# Minibinder design review: an AraC-like protein from Chitinophaga

The target is an AraC-like DNA-binding protein from Chitinophaga, possibly a single domain of it.

Target sequence: MAGSSSIRVSKRDMEAGKKVIAYIDSNYDQAITQESLSYSFNISVKNLQAAFQKLVKVSIHKYIEQKRLQAAMAMLEDDEYSIKEIFSKVGYSSQSHFGEFFKKHTGITPAQYRVRKTA

Starting binder sequence: SREERELKALFLELVIKQEANLAYLKSGFKKLGISEEEAKALGVDFDVLFNLIEEMGKAKSIEEAKRANEEFEKVFAAYMAKLREAQ

Computed backbone of the complex, before any changes:
């Protein structure tokens, strides 16, 4: 049986979703809420979530986390960034939260990651 | 090269070991209800130990890793003495 709550994602909503993706790609380091995105891009939270699911197959929150993780990993491969600089630059306010986030998603601490990845 | 991988494995073991020691020290002060800021006022600055672990992870030679590790153990022992005094 077709889903009783399925929402067709309009062409307009797909375009708004693409703009939100571009915004997140450039601003993942800042506080972003679904409500602020809904207001700024003139799309309901529900329709934004539906468009996002079709475009990137993860939630908005998960997408932001993925971008932060990718940026953190890239900076850890560069000896010039201290771990303190990294957590701030990817949008975390404390080393503890960054360390827990990083270990949750990679299985190892930022310091351990750096040993394995730097030449 | 195999030699580079073996060196990285040794440095990783040092980092893992001393991260566990740092966590143990932090847990000890937390159990006493002493915040990291209060511990710093008592002369226990966890950032000193954290920075030494970062030096181990960035080491370019066994000598650099050994030096950072020796300094870590010296500072860690001093901080453990302060933890025992606070109990």
């Amino acid at each position: 049986m077709a889903g009783s709550s399925s929402i067709r994602v309009s062409k307009r909503d797909m375009e708004a979703g693409k703009k939100v993706i571009a915004y997140i790609d450039s601003n993942y380091d800042q506080a972003i809420t679904q409500e602020s995105l809904s207001y700024s891009f003139n799309i309901s939270v529900k329709n934004l979530q539906a468009a996002f699911q079709k475009l990137v197959k993860v939630s908005i929150h998960k997408y932001i986390e993925q971008k932060r993780l990718q940026a953190a990993m890239a900076m850890l491969e560069d000896d010039e960034y201290s771990i303190k600089e990294i957590f701030s630059k990817v949008g975390y306010s404390s080393q503890s939260h960054f360390g827990e986030f990083f270990k949750k998603h990679t299985g190892i601490t930022p310091a351990q990651y750096r040993v394995r990845k730097t030449a | 090269s195999r030699e580079e991988r073996e060196l990285k494995a040794l440095f990783l073991e040092l980092v893992i070991k001393q991260e566990a020691n740092l966590a143990y020290l932090k847990s000890g002060f937390k159990k006493l209800g002493i915040s990291e800021e209060e511990a710093k006022a008592l002369g226990v600055d966890f950032d000193v130990l954290f920075n030494l672990i970062e030096e181990m992870g960035k080491a370019k030679s066994i000598e650099e890793a050994k030096r950072a590790n020796e300094e870590f153990e010296k500072v860690f022992a001093a901080y453990m003495a302060k933890l025992r005094e606070a109990q």

All structures and effects on binding described here are computed by a prediction model, and none is measured in a laboratory.

## Binder positions 19 and 50

The first design, Glu19→Tyr in binder helix 1, scores below the start, which remains the incumbent, or best design so far. The mutation trades a carboxylate for a bulky aromatic ring. Neither version can be placed reliably on the target, so no contact explains the difference.

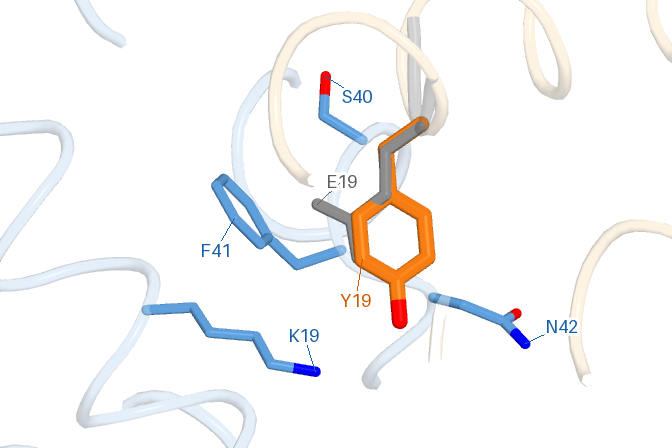
Glu19→Tyr with the old binder laid onto the new pose, showing the old side chain in gray, the new in orange, and target Lys19, Ser40, Phe41 and Asn42 in blue. Dashes in these pictures mark polar contacts in a single prediction; the text follows the consensus of the predictions, so the two can differ.

Phe50→Lys, in binder helix 3, is predicted to weaken binding and is dropped. A flexible, positively charged chain replaces a hydrophobic ring, but the binder's placement is still too uncertain to reveal a cause.

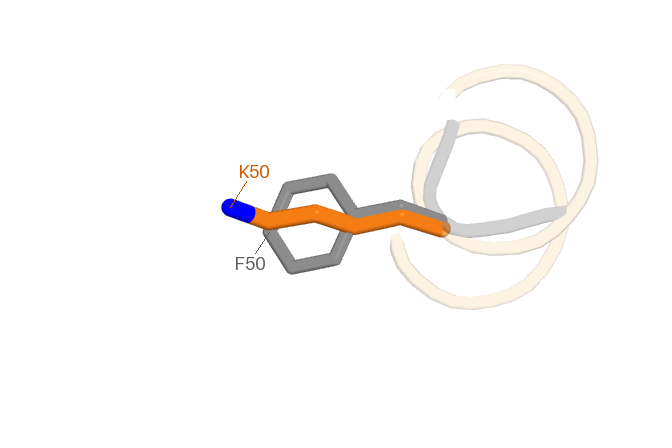
Phe50→Lys with the old binder laid onto the new pose, and no target residue near enough to draw.

Combining Glu19→Lys with Phe50→Tyr also scores below the start. One mutation reverses a charge and the other adds a hydroxyl to the ring. With no dependable model of the complex, their effects cannot be separated, and neither is kept.

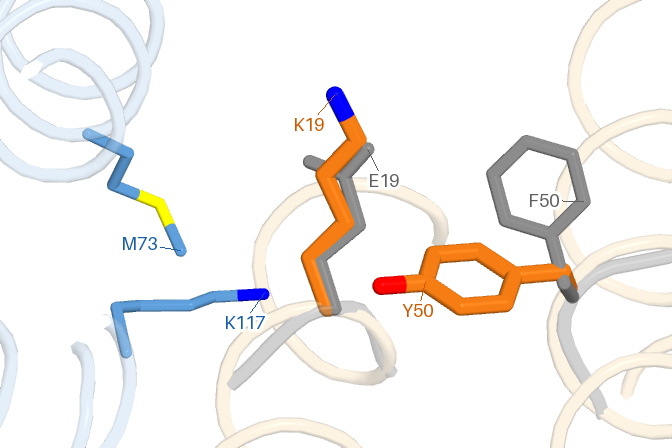
Glu19→Lys and Phe50→Tyr with target Met73 and Lys117, the old binder laid onto the new pose.

Glu19→Asp is predicted to strengthen binding, and this design becomes the incumbent. The binder now takes a defined position, in which Asp19 hydrogen-bonds to target Thr109 and Gln112 and rests against Thr109. Aspartate has glutamate's charge on a chain one methylene shorter, so the likely benefit is geometric: its carboxylate sits at a suitable distance from the target's hydroxyl and amide groups.

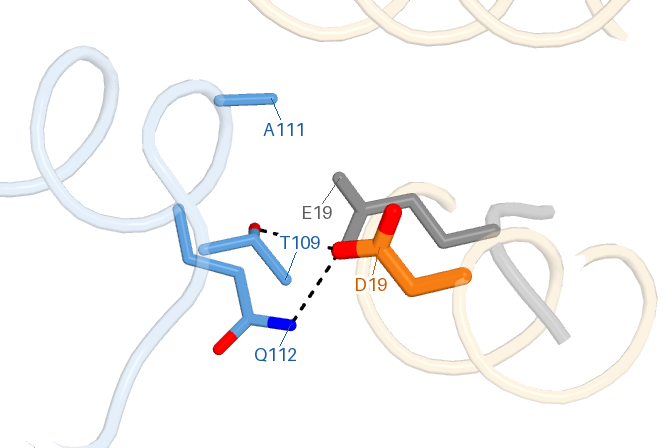
Glu19→Asp with target Thr109, Ala111 and Gln112.

## Charged side chains on helices 2 and 3

In binder helix 3, Lys58→Arg scores above the incumbent and is carried forward. The lysine lies near target Arg114, a like charge, with no compensating contact. Arginine has the same neighbor but packs against it, and also reaches target loop residue Asp79 with a salt bridge and a hydrogen bond to its backbone. The broad guanidinium group probably offers enough bonding to offset the repulsion.

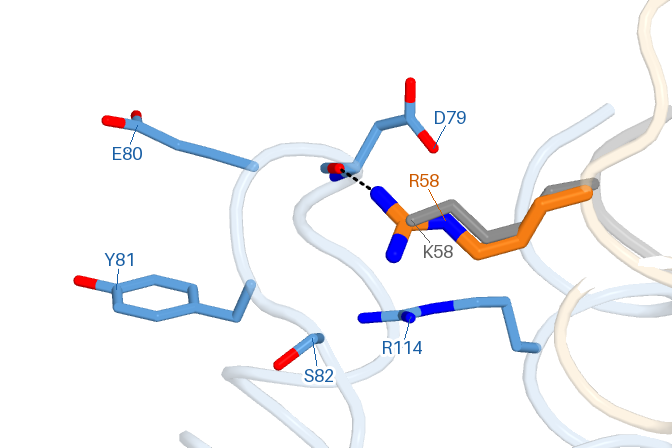
Lys58→Arg with target Asp79, Glu80, Tyr81, Ser82 and Arg114.

Glu36→Phe in binder helix 2, together with Arg58→Lys, is predicted to be severely damaging, and both are discarded. In the incumbent, Glu36 hydrogen-bonds to target Ser96 despite the nearby negative charge of target Glu100, while Arg58 holds target Asp79. The variant has no reliable placement. The earlier Asp19 design docks with Lys58 and differs only at position 36, which points to Phe36 as the reason the placement is lost.

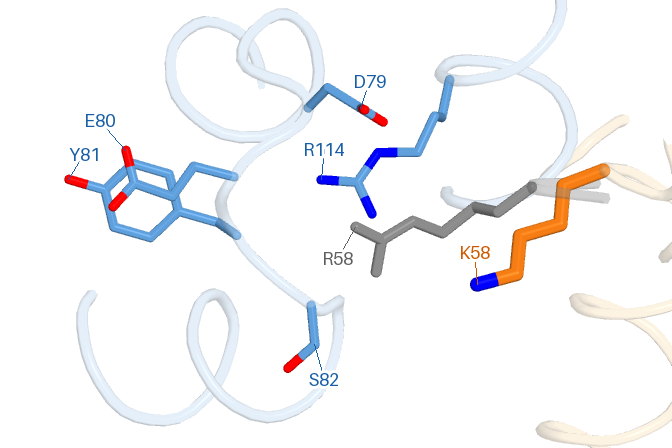
Arg58→Lys with target Asp79 through Ser82 and Arg114, the variant laid onto the earlier design's pose.

## Around target Gln95, Ser96 and Gln112

The helix 3 pair Asp47→Thr and Phe50→Asn is predicted to weaken binding, so the incumbent stands. Binder Asp47 only grazes target Gln95, and threonine makes no consistent contact. Binder Phe50 lies against target Ile83 and Gln95, whereas asparagine keeps only Gln95. Lost hydrophobic packing is a plausible cause, though this design does not isolate it.

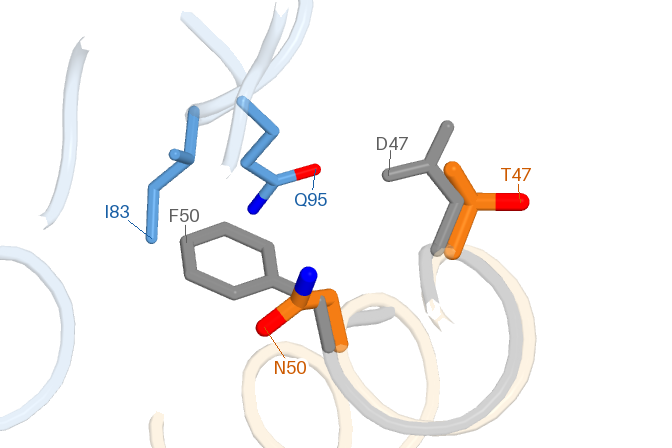
Phe50→Asn and Asp47→Thr with target Ile83 and Gln95.

Ile16→Val, in binder helix 1, is predicted to be tolerated, with essentially no change. Both branched side chains lean on target Gln112, suggesting that isoleucine's extra carbon adds little. The incumbent keeps Ile16.

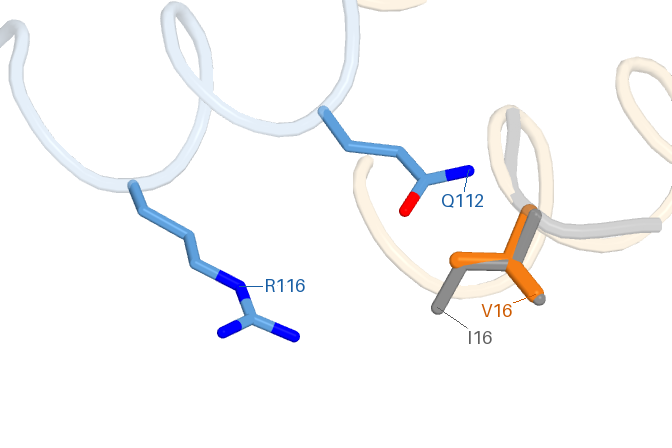
Ile16→Val with target Gln112 and Arg116.

With Phe50→Gln, the design scores far below the incumbent and is set aside. Glutamine still meets target Gln95 but loses the contact with Ile83. Although longer than asparagine, it is also a polar amide and seems a poor substitute for the ring's broad nonpolar face.

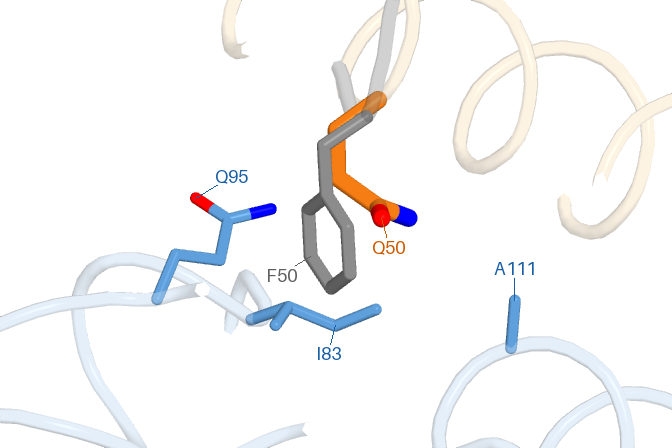
Phe50→Gln with target Ile83, Gln95 and Ala111.

Lys26→Met, in binder helix 1, is predicted to be advantageous and joins the incumbent. The lysine's hydrogen bond to target Ser96 gives way to methionine packing against the same residue. Binder Phe50 also changes partners, gaining target Ser96 and losing Ile83. An uncharged chain may let this region settle more comfortably, but the contacts do not show which change matters.

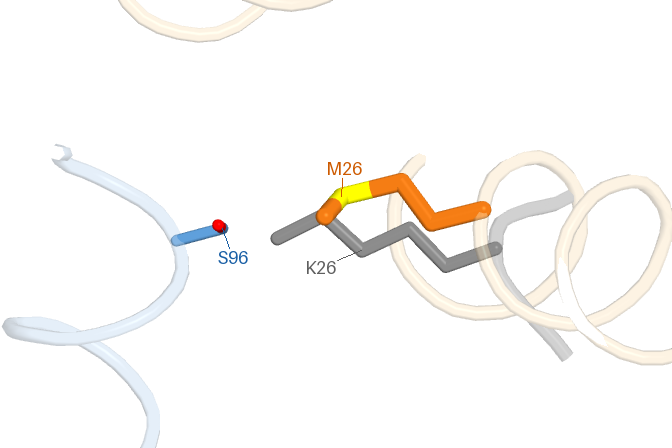
Lys26→Met with target Ser96.

## The helix 3 face

Glu54→Asp scores about level with the incumbent and is not adopted. Either acid touches target Ile83, hydrogen-bonds to its backbone and forms a salt bridge with target Arg114, which probably explains the tie. The shorter one gives up contact with target Ser82, which binder Arg58 picks up, and binder Met26 no longer packs against target Ser96.

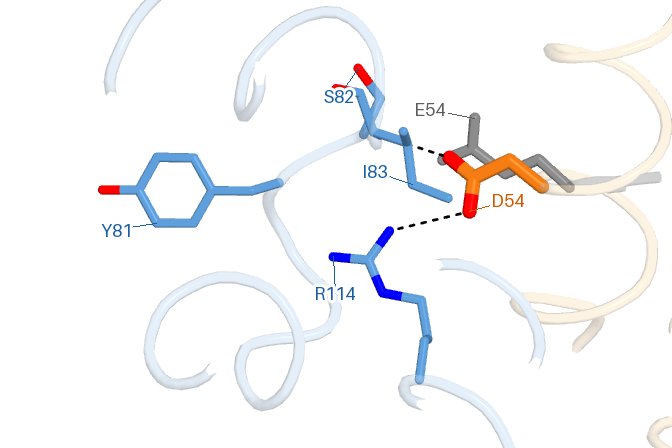
Glu54→Asp with target Tyr81, Ser82, Ile83 and Arg114.

On its own, Phe50→Asn is predicted to weaken binding sharply, so Phe50 stays. In this incumbent the ring covers target Gln95 and Ser96, while asparagine reaches only Gln95. As with the earlier amide variants, a neighboring contact disappears. Breadth of coverage therefore seems to matter, whether that neighbor is Ile83 or Ser96.

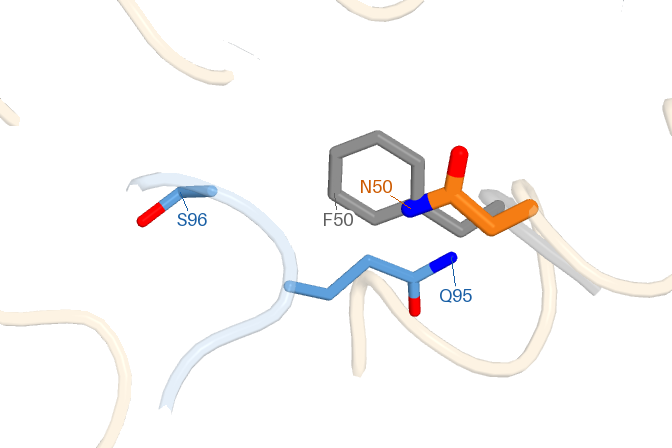
Phe50→Asn with target Gln95 and Ser96.

A design carrying Phe50→Ile and Arg58→Leu scores far below the incumbent and is dropped. Isoleucine is hydrophobic, yet it too retains target Gln95 without Ser96. Leucine stays against target Arg114 and removes the like charge, but cannot make the salt bridge or hydrogen bond to target Asp79. Either loss could account for the result, or both.

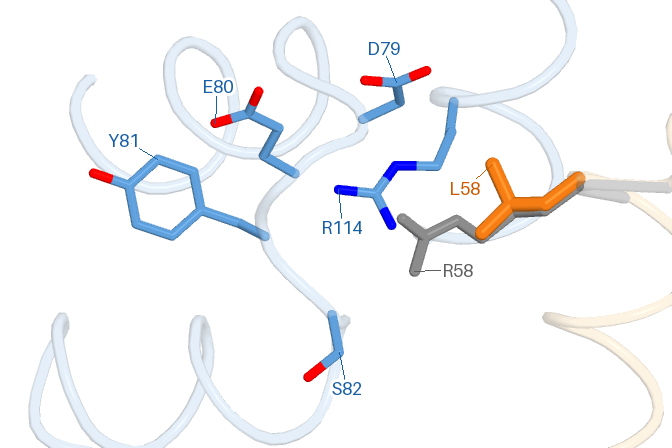
Arg58→Leu with target Asp79 through Ser82 and Arg114.

Ile53→Val leaves predicted binding about unchanged, and Ile53 is retained. Both side chains merely brush target Ala111, so trimming one carbon probably removes little from the interface.

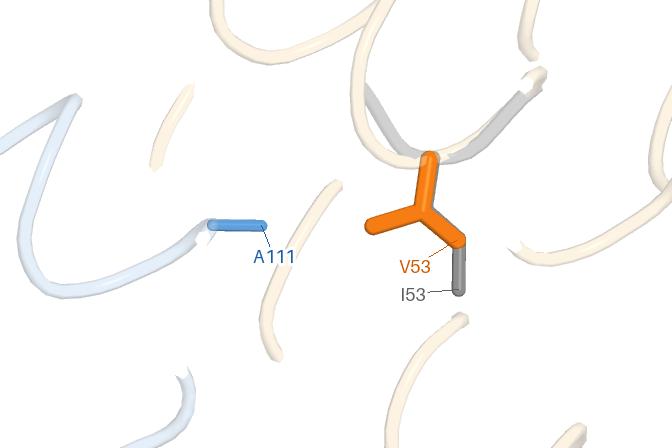
Ile53→Val with target Ala111.

## Helix 1 at target Thr109 and Gln112

Asp19→Gln is predicted to be highly damaging and is rejected. Binder Asp19 hydrogen-bonds to target Thr109 and Gln112, but with glutamine the model no longer settles on a complex. Glutamine can form hydrogen bonds, yet it is neutral and as long as the original glutamate. Together, those variants suggest that short reach matters here, perhaps along with charge.

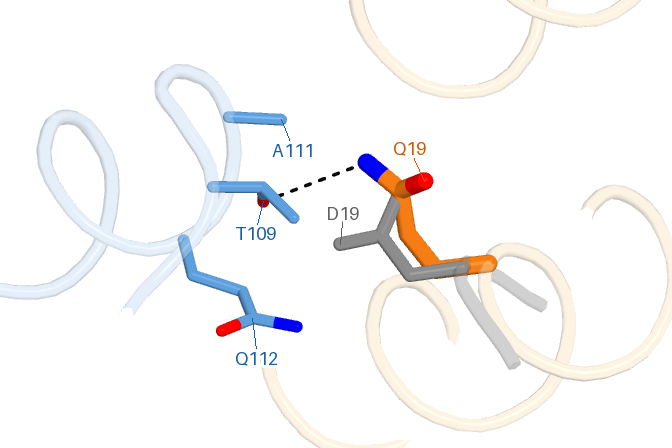
Asp19→Gln with target Thr109, Ala111 and Gln112.

At the same position, Asp19→Pro scores far below the incumbent, leaving Asp19 in place. The binder's placement again becomes uncertain. Proline has no polar side chain to offer target Thr109 or Gln112, and its ring may also distort helix 1.

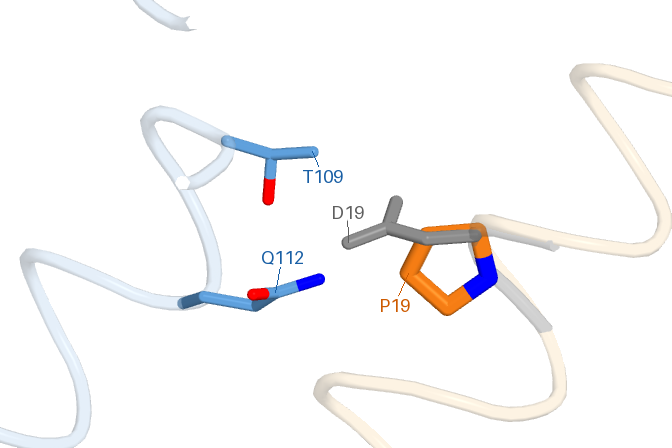
Asp19→Pro with target Thr109 and Gln112, the variant laid onto the earlier design's pose.

## Around target Ile83, Arg114 and Val115

Together, Glu54→Asp and Gly57→Ala in binder helix 3 are predicted to strengthen binding, and both enter the incumbent. Asp54 preserves the links to target Ile83 and Arg114. Where glycine hardly reaches target Val115, alanine's methyl group sits against Ala111 and Arg114. Binder Asn51 gains a hydrogen bond to target Gln95, and binder Arg58 gains contact with target Ser82 while losing its Asp79 salt bridge.

Since Glu54→Asp alone is neutral, the gain appears to come from Ala57, at least alongside Asp54. Alanine may fill a small gap and also steady the helix.

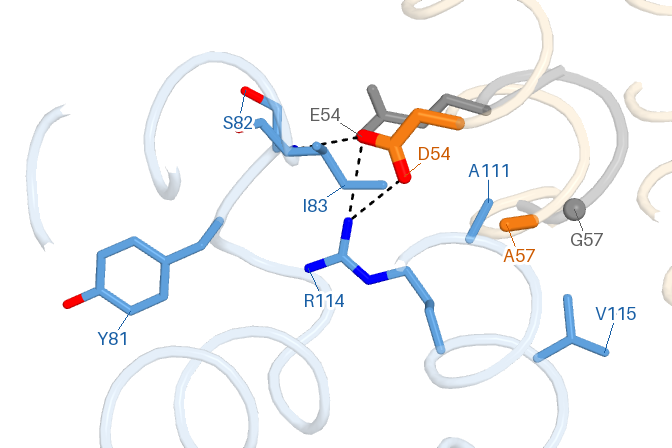
Glu54→Asp and Gly57→Ala with target Tyr81, Ser82, Ile83, Ala111, Arg114 and Val115.

The charge reversal Arg58→Glu is predicted to weaken binding greatly and is not kept. Glutamate forms a salt bridge with target Arg114, hydrogen-bonds to the Ile83 backbone and touches Ser82 and Ile83. However, binder Asp54 loses those same polar links and bonds to target Gln95 in place of binder Asn51. Arginine's hydrogen bond to the target Asp79 backbone also disappears. The two acids apparently compete for one site, so the new salt bridge only replaces an existing one.

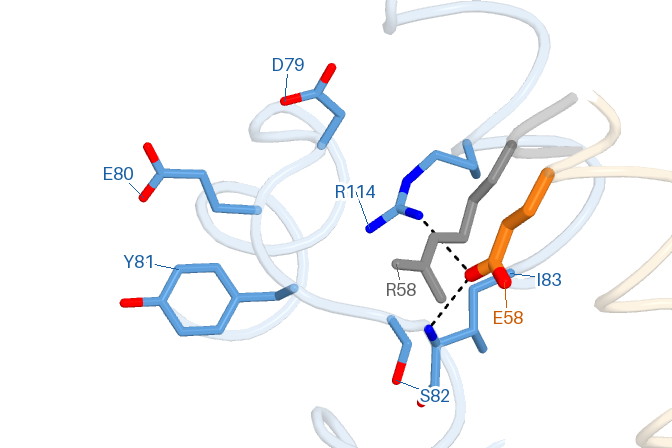
Arg58→Glu with target Asp79 through Ile83 and Arg114.

Pairing Leu12→Met in helix 1 with Asp54→Arg in helix 3 scores far below the incumbent, and neither is adopted. Binder Leu12 normally nestles against target Gln112, Val115 and Arg116, while Asp54 engages target Ile83 and Arg114. The variant cannot be docked with confidence. Placing a positive charge beside Arg114 is a likely problem, but a contribution from methionine cannot be excluded.

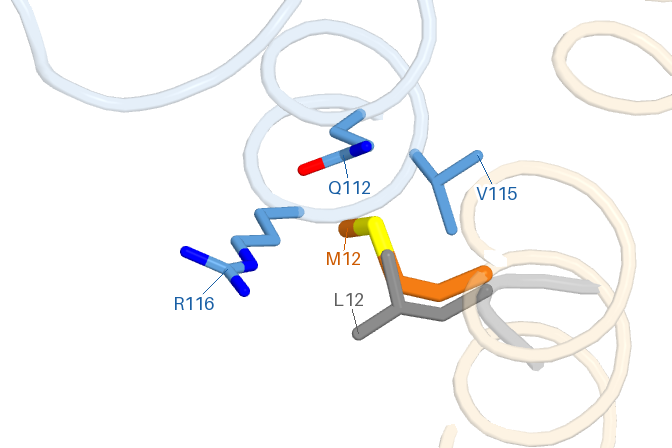
Leu12→Met with target Gln112, Val115 and Arg116, the variant laid onto the earlier design's pose.

## The whole interface

The best design carries Glu19→Asp, Lys26→Met, Glu54→Asp, Gly57→Ala and Lys58→Arg. It scores far above the start, and its interface is predicted with confidence.

Final binder sequence: SREERELKALFLELVIKQDANLAYLMSGFKKLGISEEEAKALGVDFDVLFNLIDEMARAKSIEEAKRANEEFEKVFAAYMAKLREAQ

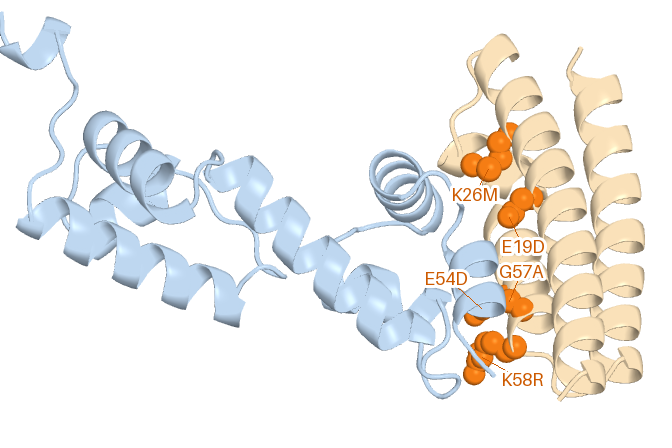
The final complex, with the target in pale blue, the binder in pale orange and side chains that differ from the start as orange spheres.

On binder helix 1, the predictions favor a short acid at position 19, facing target Thr109 and Gln112. Of the residues tried there, only aspartate gives a well-defined complex. Nonpolar Leu12, Val15 and Ile16 line the target helix around Gln112, with valine tolerated at 16. Binder Lys8 bonds to the backbone of target Arg116 and Thr118, although no mutation tests it. Methionine is preferred to lysine at 26, even though it is not among the final contacts.

At target Gln95 and Ser96, the predictions favor the broad hydrophobic ring of binder Phe50, flanked by hydrogen bonds from Glu36 and Asn51. Around target Arg114, they favor an acid at binder position 54 and alanine over glycine at 57. They also favor arginine at 58, the only residue tried there that bonds to the target Asp79 backbone.

The predictions argue against longer side chains or proline at 19, smaller or polar replacements at 50, phenylalanine at 36 and a competing acid at 58. Leucine at 58 and arginine at 54 also look unfavorable, though that evidence comes only from paired mutations.